# Nanobody substitutions against a LAGLIDADG homing endonuclease protein

The target is a homing endonuclease LAGLIDADG domain-containing protein from a marine sediment metagenome.

Target sequence (possibly a single domain): MCLEAYAAGIMDGDGSIQIQELHDRRTPVTKTRYRFIIYLAGCERAPIDLLCDQWGGGICETQTLTGRSYFKWWVMGDKATRFLEDILPYLVGKTDQALLALEFQHKDRDATDDKAMRARMRTLATRGKNSVTA

Starting nanobody, numbered sequentially rather than by an antibody scheme: QVQLQESGGGSVQPGGSLTLSCAASGYIDENSEMGWFRQAPGKENEGVAAILLIGGLITYADSVKGRFTISRDNAKDTVYLRMNSLKPEDTAIYYCASRNDDPGLGEYEIYWGQGTQVTVSS

Predicted complex (target, then binder):
């Protein structure tokens, strides 16, 4: 099995490609920053271990608000860029989100551009969840 | 930062149904978890149902499994709790909650709504 195609399938179904809006909590005046991140959450460790072994990132075990355990995997920076580049040929539902994230990673950061790119990403994520089969 | 507004509470006879709504405003991202807690008089706060916005993982407390359904409207940043086959022991104040667990910062905050009363009595 091609691991890149497997990872693309997971990302199309249960993964998230995000441009996060971050607020600096260290000062009374909040400064807004933006960060590209890939998240995956699930009840089973094995798929997450495969992704982390191949592309790095972090894993944590945590609990839902009802107390049920689950796992998160995340990857950022150059590792996230490599991940998207590796799986891009196999993505179906999140191809546009991946392309936007790669665009975000290749630009000098400008808060105005970053905010607009976050807004575009949120629109694409909603479209992907509501997309029609035709 | 995140403000949560519940609605849909009320009184119903045993066996009846109610649907609670929770509308979120402010910064809600895909790594957030939303859910419902309840507190009956003289009892501890109990997590009832939760949904992870990443991947859509849904969990329930054993006491409500099969009777309650949590769902989400992505277009409206709203979660719902449909409560069927209500029993007197479901009587409580129901609170919407939202949590963002950001692994990069190692911190999280839980945001609470003001609560809505659900009363199940004959």
């Amino acid at each position: 099995m091609c691991l890149e195609a497997y990872a693309a399938g997971i990302m199309d179904g249960d993964g998230s490609i995000q441009i996060q809006e971050l607020h600096d909590r260290r000062t009374p005046v909040t400064k807004t920053r933006y960060r590209f991140i890939i998240y995956l959450a699930g009840c089973e460790r094995a798929p997450i271990d495969l992704l982390c072994d191949q592309w790095g990132g972090g894993i944590c075990e945590t609990q839902t608000l009802t107390g049920r355990s689950y796992f998160k995997w995340w990857v950022m920076g150059d590792k996230a860029t490599r991940f998207l580049e590796d799986i891009l040929p196999y993505l179906v539902g999140k191809t546009d989100q991946a392309l936007l994230a790669l665009e975000f990673q290749h630009k000098d950061r400008d808060a105005t551009d970053d905010k607009a790119m976050r807004a575009r990403m949120r629109t694409l994520a909603t479209r992907g969840k509501n997309s029609v089969t035709a | 930062q995140v403000q949560l507004q519940e609605s849909g509470g009320g009184s119903v006879q045993p066996g009846g149904s109610l649907t609670l709504s929770c509308a979120a405003s402010g910064y809600i991202d895909e790594n957030s978890e939303m859910g419902w807690f309840r507190q009956a008089p003289g009892k501890e706060n109990e997590g009832v149902a939760a949904i992870l916005l990443i991947g859509g993982l849904i969990t329930y407390a054993d006491s409500v499994k099969g009777r309650f359904t949590i769902s989400r409207d992505n277009a409206k940043d709203t979660v719902y709790l449909r409560m069927n086959s209500l029993k007197p022991e479901d009587t409580a104040i129901y609170y919407c909650a939202s949590r963002n667990d950001d692994p990069g910062l190692g911190e999280y905050e839980i945001y609470w709504g003001q609560g809505t009363q659900v009363t199940v009595s004959s």

All structures and outcomes here come from computed predictions, not from measurements of binding.

## Trial 1: E33→L/L52→I/L105→A

E33→L/L52→I/L105→A is expected to hurt, and the starting design remains the incumbent. The binder's E33, in CDR1, lies against target T64 and L65 and hydrogen-bonds to the L65 backbone. Its L52, in CDR2, rests on target T64 and Y70, while L105 in CDR3 has no consistent partner. The variant cannot be placed reliably on the target. Leucine's inability to make E33's side-chain hydrogen bond is one possible cause, though the edits cannot be separated.

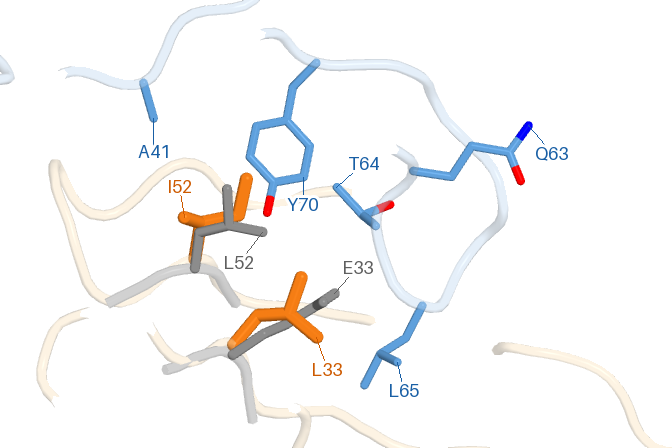
E33→L and L52→I near target T64, L65 and Y70, with old side chains gray, new ones orange and target residues blue. Each close-up shows one of several predicted models, with close polar atoms joined by dashes; the discussion ignores those that don't recur across predictions.

## Trial 2: G55→N

With G55→N, the modelled interface improves. Glycine at this CDR2 position only grazes target D14, whereas asparagine packs against it and hydrogen-bonds to the backbone of target A41. A small, neutral amide probably suits this spot because it supplies a hydrogen bond without bringing negative charge to the aspartate. N55 joins the incumbent.

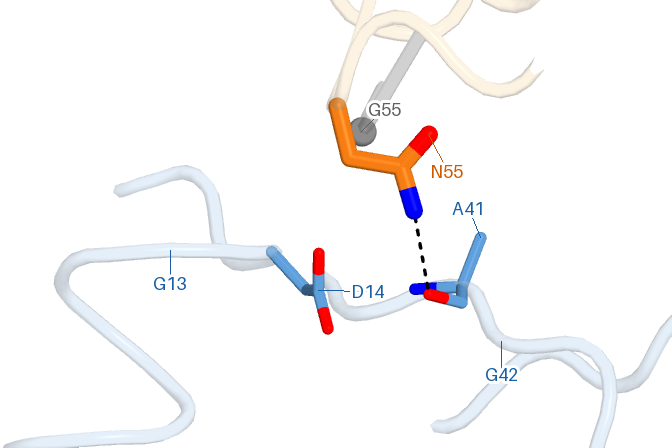
G55→N beside target D14 and A41.

## Trial 3: Y27→D/N55→D/I110→S

Y27→D/N55→D/I110→S brings a large predicted loss and is discarded. In the incumbent, CDR1's Y27 leans on target R122, N55 engages target D14 and A41, and CDR3's I110 brushes target L65. No dependable pose emerges for the variant. Aspartate at 55 is a plausible culprit, since it would set a carboxylate beside target D14 and remove the amide's hydrogen-bond donor.

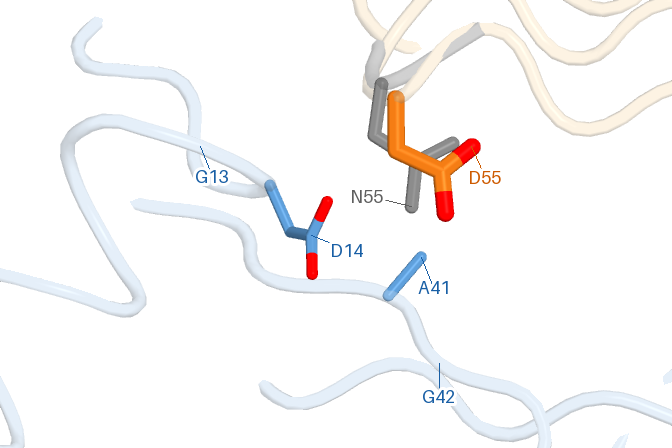
N55→D beside target D14 and A41.

## Trial 4: Y27→R/I58→D

The design with Y27→R/I58→D is predicted to bind more tightly, so both substitutions are kept. Binder position 27 leaves target R122 and now lightly touches E21 and H23, where the glutamate could favor a positive side chain. Position 58, in CDR2, has no regular target contact before or after. The binder's N55 also gains a hydrogen bond to target D14, so the benefit may be partly indirect.

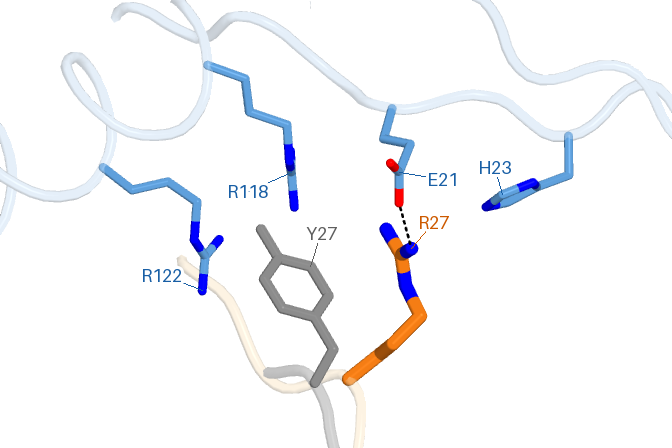
Y27→R with target E21, H23, R118 and R122.

## Trial 5: I54→P/R99→L/L105→K

Under I54→P/R99→L/L105→K, the modelled interface deteriorates sharply, and the incumbent stands. The binder's I54, in CDR2, covers target G15, S16 and Y39. In CDR3, R99 hydrogen-bonds to the target's Q63 backbone and lies along L65, while L105 skims Q20, L22 and R35. The variant's placement is too uncertain to read contacts from. Proline could distort CDR2, and leucine cannot replace R99's hydrogen bond, so either might contribute.

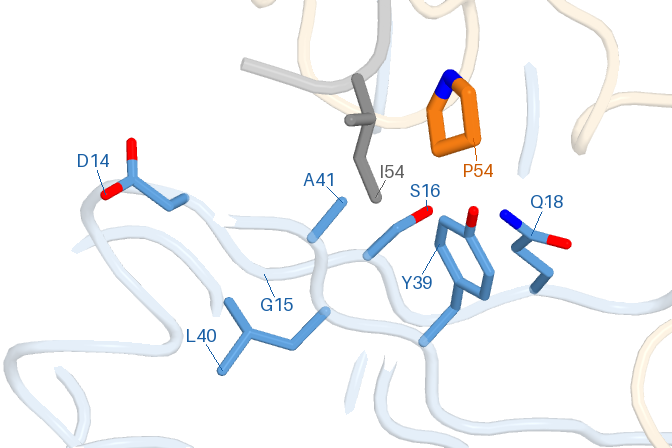
I54→P near target G15, S16 and Y39.

## Trial 6: E30→M/A97→Q/L105→V

E30→M/A97→Q/L105→V is far inferior by the score and is dropped. The binder's E30, in CDR1, hydrogen-bonds to target S16, but methionine merely brushes S16 and Q18. In CDR3, position 97 stays at the margin of target L65, and V105 loses leucine's faint contacts.

CDR1 gains contacts elsewhere, including a salt bridge from D29 to target R118, while N31 loses its hydrogen bond to target Q18. The lost hydrogen bonds may matter more than the additions.

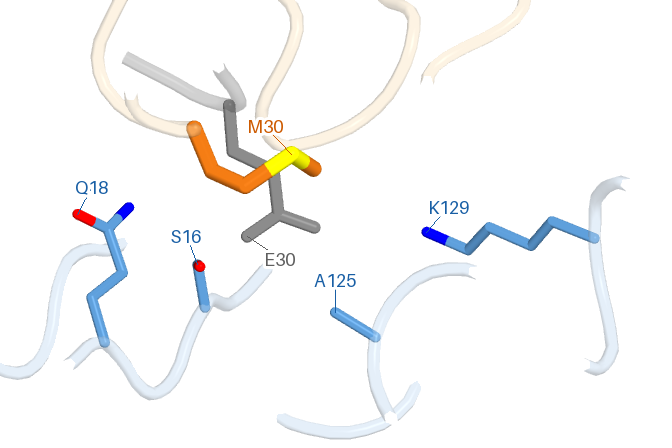
E30→M near target S16, Q18 and K129.

## Trial 7: R27→Y/E33→T/N55→S

R27→Y/E33→T/N55→S is expected to hurt badly, leaving the incumbent unchanged. The model finds no convincing arrangement for the complex. The binder's R27 had only light contacts with target E21 and H23, but E33 bonded to the target's L65 backbone and N55 to D14 and A41. Threonine and serine are polar, yet may be too short to reach those partners. Both designs that replace E33 lack a reliable pose, although neither changes it alone.

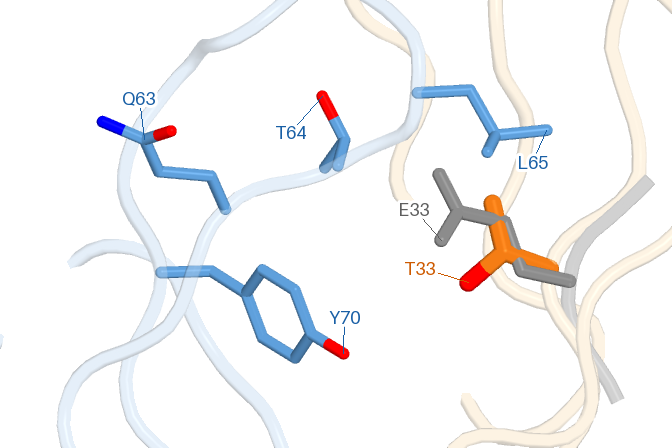
E33→T beside target Q63, T64 and L65.

## Trial 8: E30→Y/N55→H

For E30→Y/N55→H, the result is a large predicted loss, and neither is retained. The binder's Y30 gives up the hydrogen bond to target S16, instead packing on Q18 and R122 and bonding to the R122 backbone. H55 lies against target D14 and A41 and bonds to both backbones. Binder L57 gains contact with target Y70, but I54 loses target G15. The rings find partners, yet may displace a better-fitting arrangement.

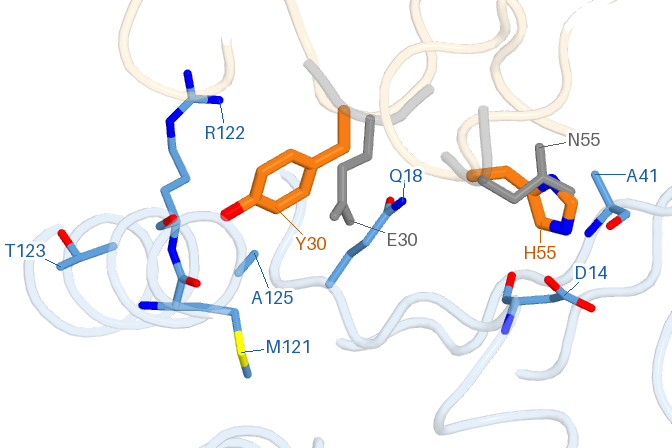
N55→H and E30→Y with target D14, Q18, A41 and R122.

## Trial 9: E30→Y/N55→W

The E30→Y/N55→W variant is predicted to bind much more weakly and is set aside. Binder Y30 again trades target S16 for R122. W55 spreads over target D14, Y39, L40 and A41 and bonds to the D14 backbone, but lacks asparagine's bond to A41. Binder I54 again loses target G15. Because this trial and the previous one share Y30, the tyrosine could explain both losses, and neither proves that position 55 must be small.

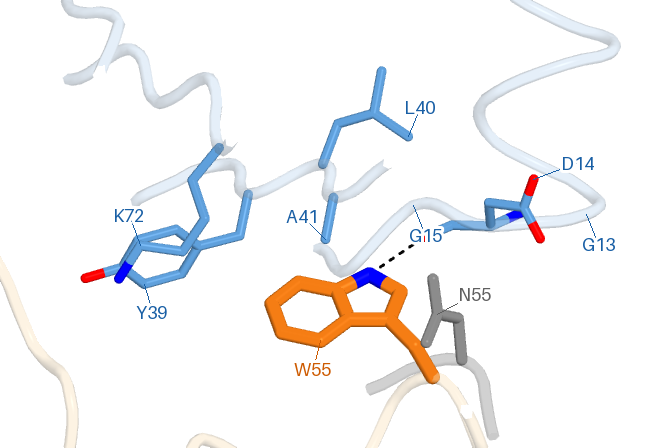
N55→W near target D14, Y39, L40 and A41.

## Trial 10: G104→P/L105→R/E107→R

G104→P/L105→R/E107→R, all in CDR3, yields a predicted gain and becomes the incumbent. Where G104 only grazed target W74, proline packs against I37, W74 and M76. Its ring suits this hydrophobic patch and may also stiffen the loop.

The arginines look less helpful: R105 only skims target L22 and R35, and R107 exchanges a salt bridge with target R25 for a position near the like-charged R26. Elsewhere, binder I54 gains target A41, and the I28 backbone bonds to target R122. Proline is the likeliest contributor, but it is not tested alone.

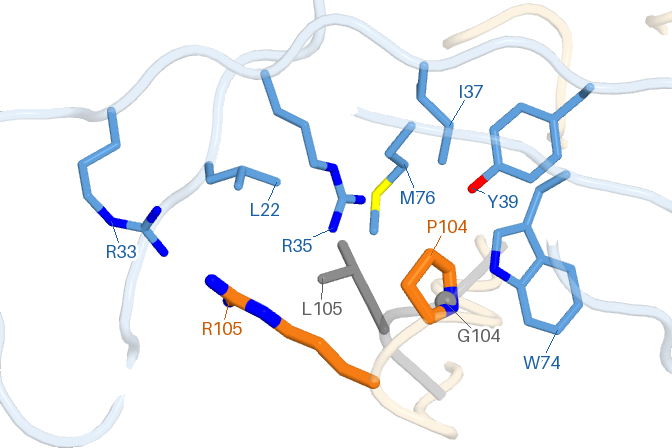
G104→P and L105→R with target L22, R35, I37, W74 and M76.

## Trial 11: N31→D/R107→I/E109→Q

N31→D/R107→I/E109→Q is expected to help, and all three are carried forward. In CDR1, D31 keeps asparagine's packing on target Y39 and hydrogen-bonds to Q20, while the backbone bond to target K72 disappears. In CDR3, I107 removes the positive charge near target R26, and Q109 surrenders a salt bridge with R25. Both now touch R25 only lightly.

The binder also loses D101's salt bridge to target K72 and P103's contact with target C60. Relief of repulsion and the new hydrogen bond may outweigh these losses.

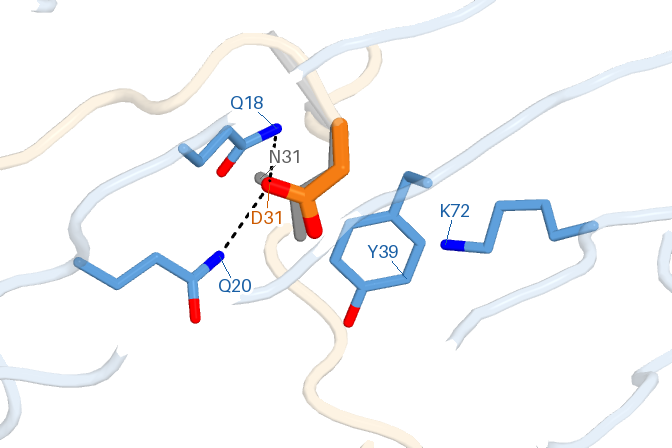
N31→D near target Q20, Y39 and K72.

## Trial 12: I110→S

I110→S leaves the modelled interface about as good as before and is not adopted. The binder's isoleucine just reaches target L65, and serine has no lasting contact, so that touch appears dispensable. This suggests that the loss in trial 3 came from Y27→D or N55→D, although the background has since changed.

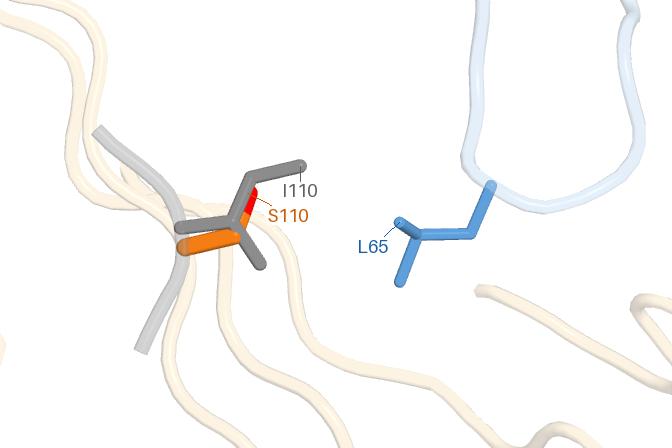
I110→S near target L65.

## Trial 13: I54→L

With I54→L, the design is predicted to bind more weakly, so isoleucine stays. The binder's I54 fits against target D14, G15, S16, Y39, L40 and A41. Leucine keeps the others but loses D14 and G15, and new hydrogen bonds to target K129, from its backbone and from binder N74, do not compensate. These side chains are isomers, so shape is the likely issue: branching next to the backbone seems to fit this surface better.

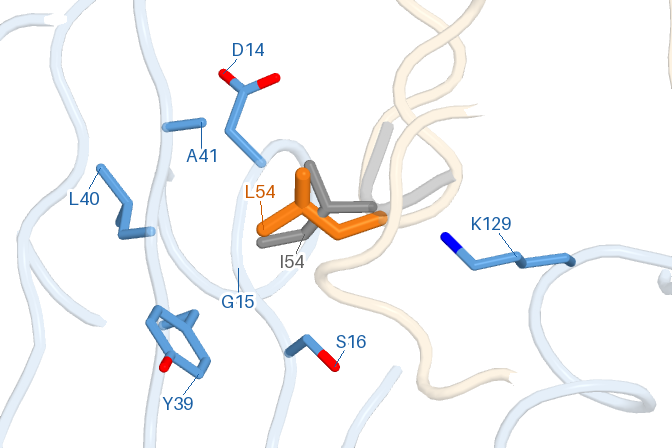
I54→L with target D14, G15, S16, Y39 and K129.

## Trial 14: E30→H

The modelled interface deteriorates with E30→H, and glutamate is retained. The binder's E30 packs against and hydrogen-bonds to target S16 and forms a salt bridge with K129. Histidine does none of this, and in a shifted pose only brushes target Q20, L22 and R35. Binder D31 also loses its bond to target Q20, and I54 loses target D14 and S16. This single substitution suggests that E30 helps position both CDR1 and CDR2.

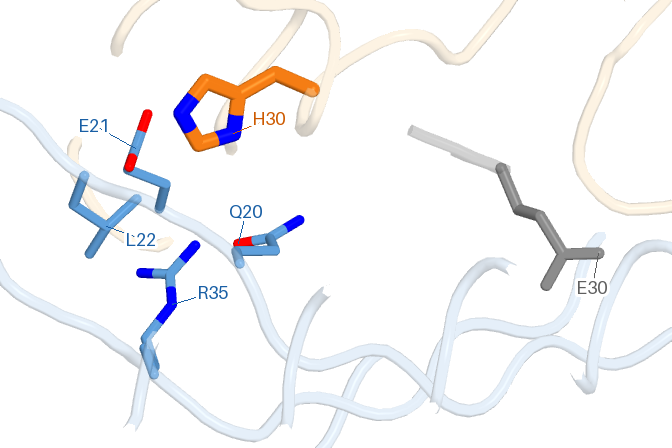
E30→H near target Q20, L22 and R35, with the old binder laid onto the new pose.

## Trial 15: R27→Y/E30→D/Q109→Y

R27→Y/E30→D/Q109→Y gives a predicted loss and is not kept. The binder's R27 forms a salt bridge with target E21 in the incumbent, whereas tyrosine returns to R122. D30 preserves the salt bridge to target K129 but loses S16, probably because it is shorter than glutamate. Y109 loses the slight contact with target R25.

Binder D101 and P103 recover their partners, but I28 and D29 lose their bonds to target R122, and D31 its bond to target Q20. Disruption along CDR1 is a reasonable explanation.

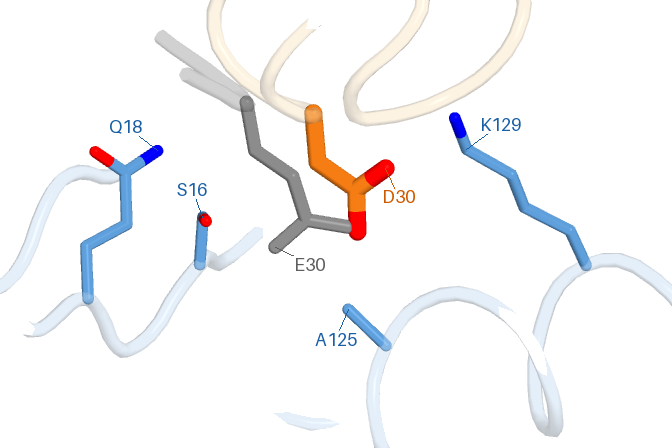
E30→D near target S16 and K129.

## The overall best design

The best design comes from trial 11 and carries Y27→R/N31→D/G55→N/I58→D/G104→P/L105→R/E107→I/E109→Q. Its interface is confidently modelled and far superior by the score to the starting one.

Final sequence: QVQLQESGGGSVQPGGSLTLSCAASGRIDEDSEMGWFRQAPGKENEGVAAILLINGLDTYADSVKGRFTISRDNAKDTVYLRMNSLKPEDTAIYYCASRNDDPPRGIYQIYWGQGTQVTVSS

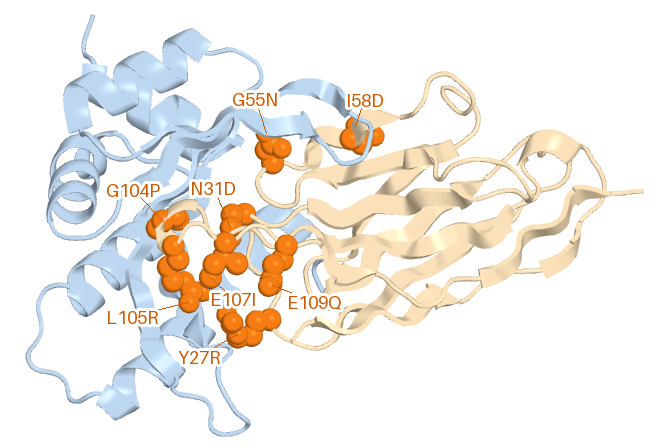
The whole final complex, with the target pale blue, the binder pale orange and side chains that differ from the start as orange spheres.

## What this target wants from a binder

In CDR1, the predictions favor a glutamate at 30 that reaches both target S16 and K129. Every design replacing it fares worse, though only histidine is tested alone. Around it, the best design pairs R27 with target E21, D29 with target R118 and R122, and D31 with target Q20 and Y39.

In CDR2, they favor isoleucine at 54, against target D14–S16 and Y39–A41, and a neutral asparagine at 55 beside target D14. These preferences have the support of single substitutions. T59 adds hydrogen bonds to target T64 and T66.

Around target Q63–L65, the modelled interface combines packing from binder F37 and A50 with hydrogen bonds from E33 and R99 to the target backbone. Further along CDR3, it favors compact nonpolar rings, P103 and P104, against target Y39, I37, W74 and M76, with D102 paired to target R35. Position 110 appears tolerant.

The predictions argue against reshaping I54 or removing E30's charge. With less certainty, they discourage shortening E30, replacing E33 or R99, and placing an acid beside target D14 or a positive charge beside target R26. Like charges are not always prohibitive, since binder R105 remains near target R33 and R35. Nor do new contacts ensure a predicted gain, particularly when established ones are lost.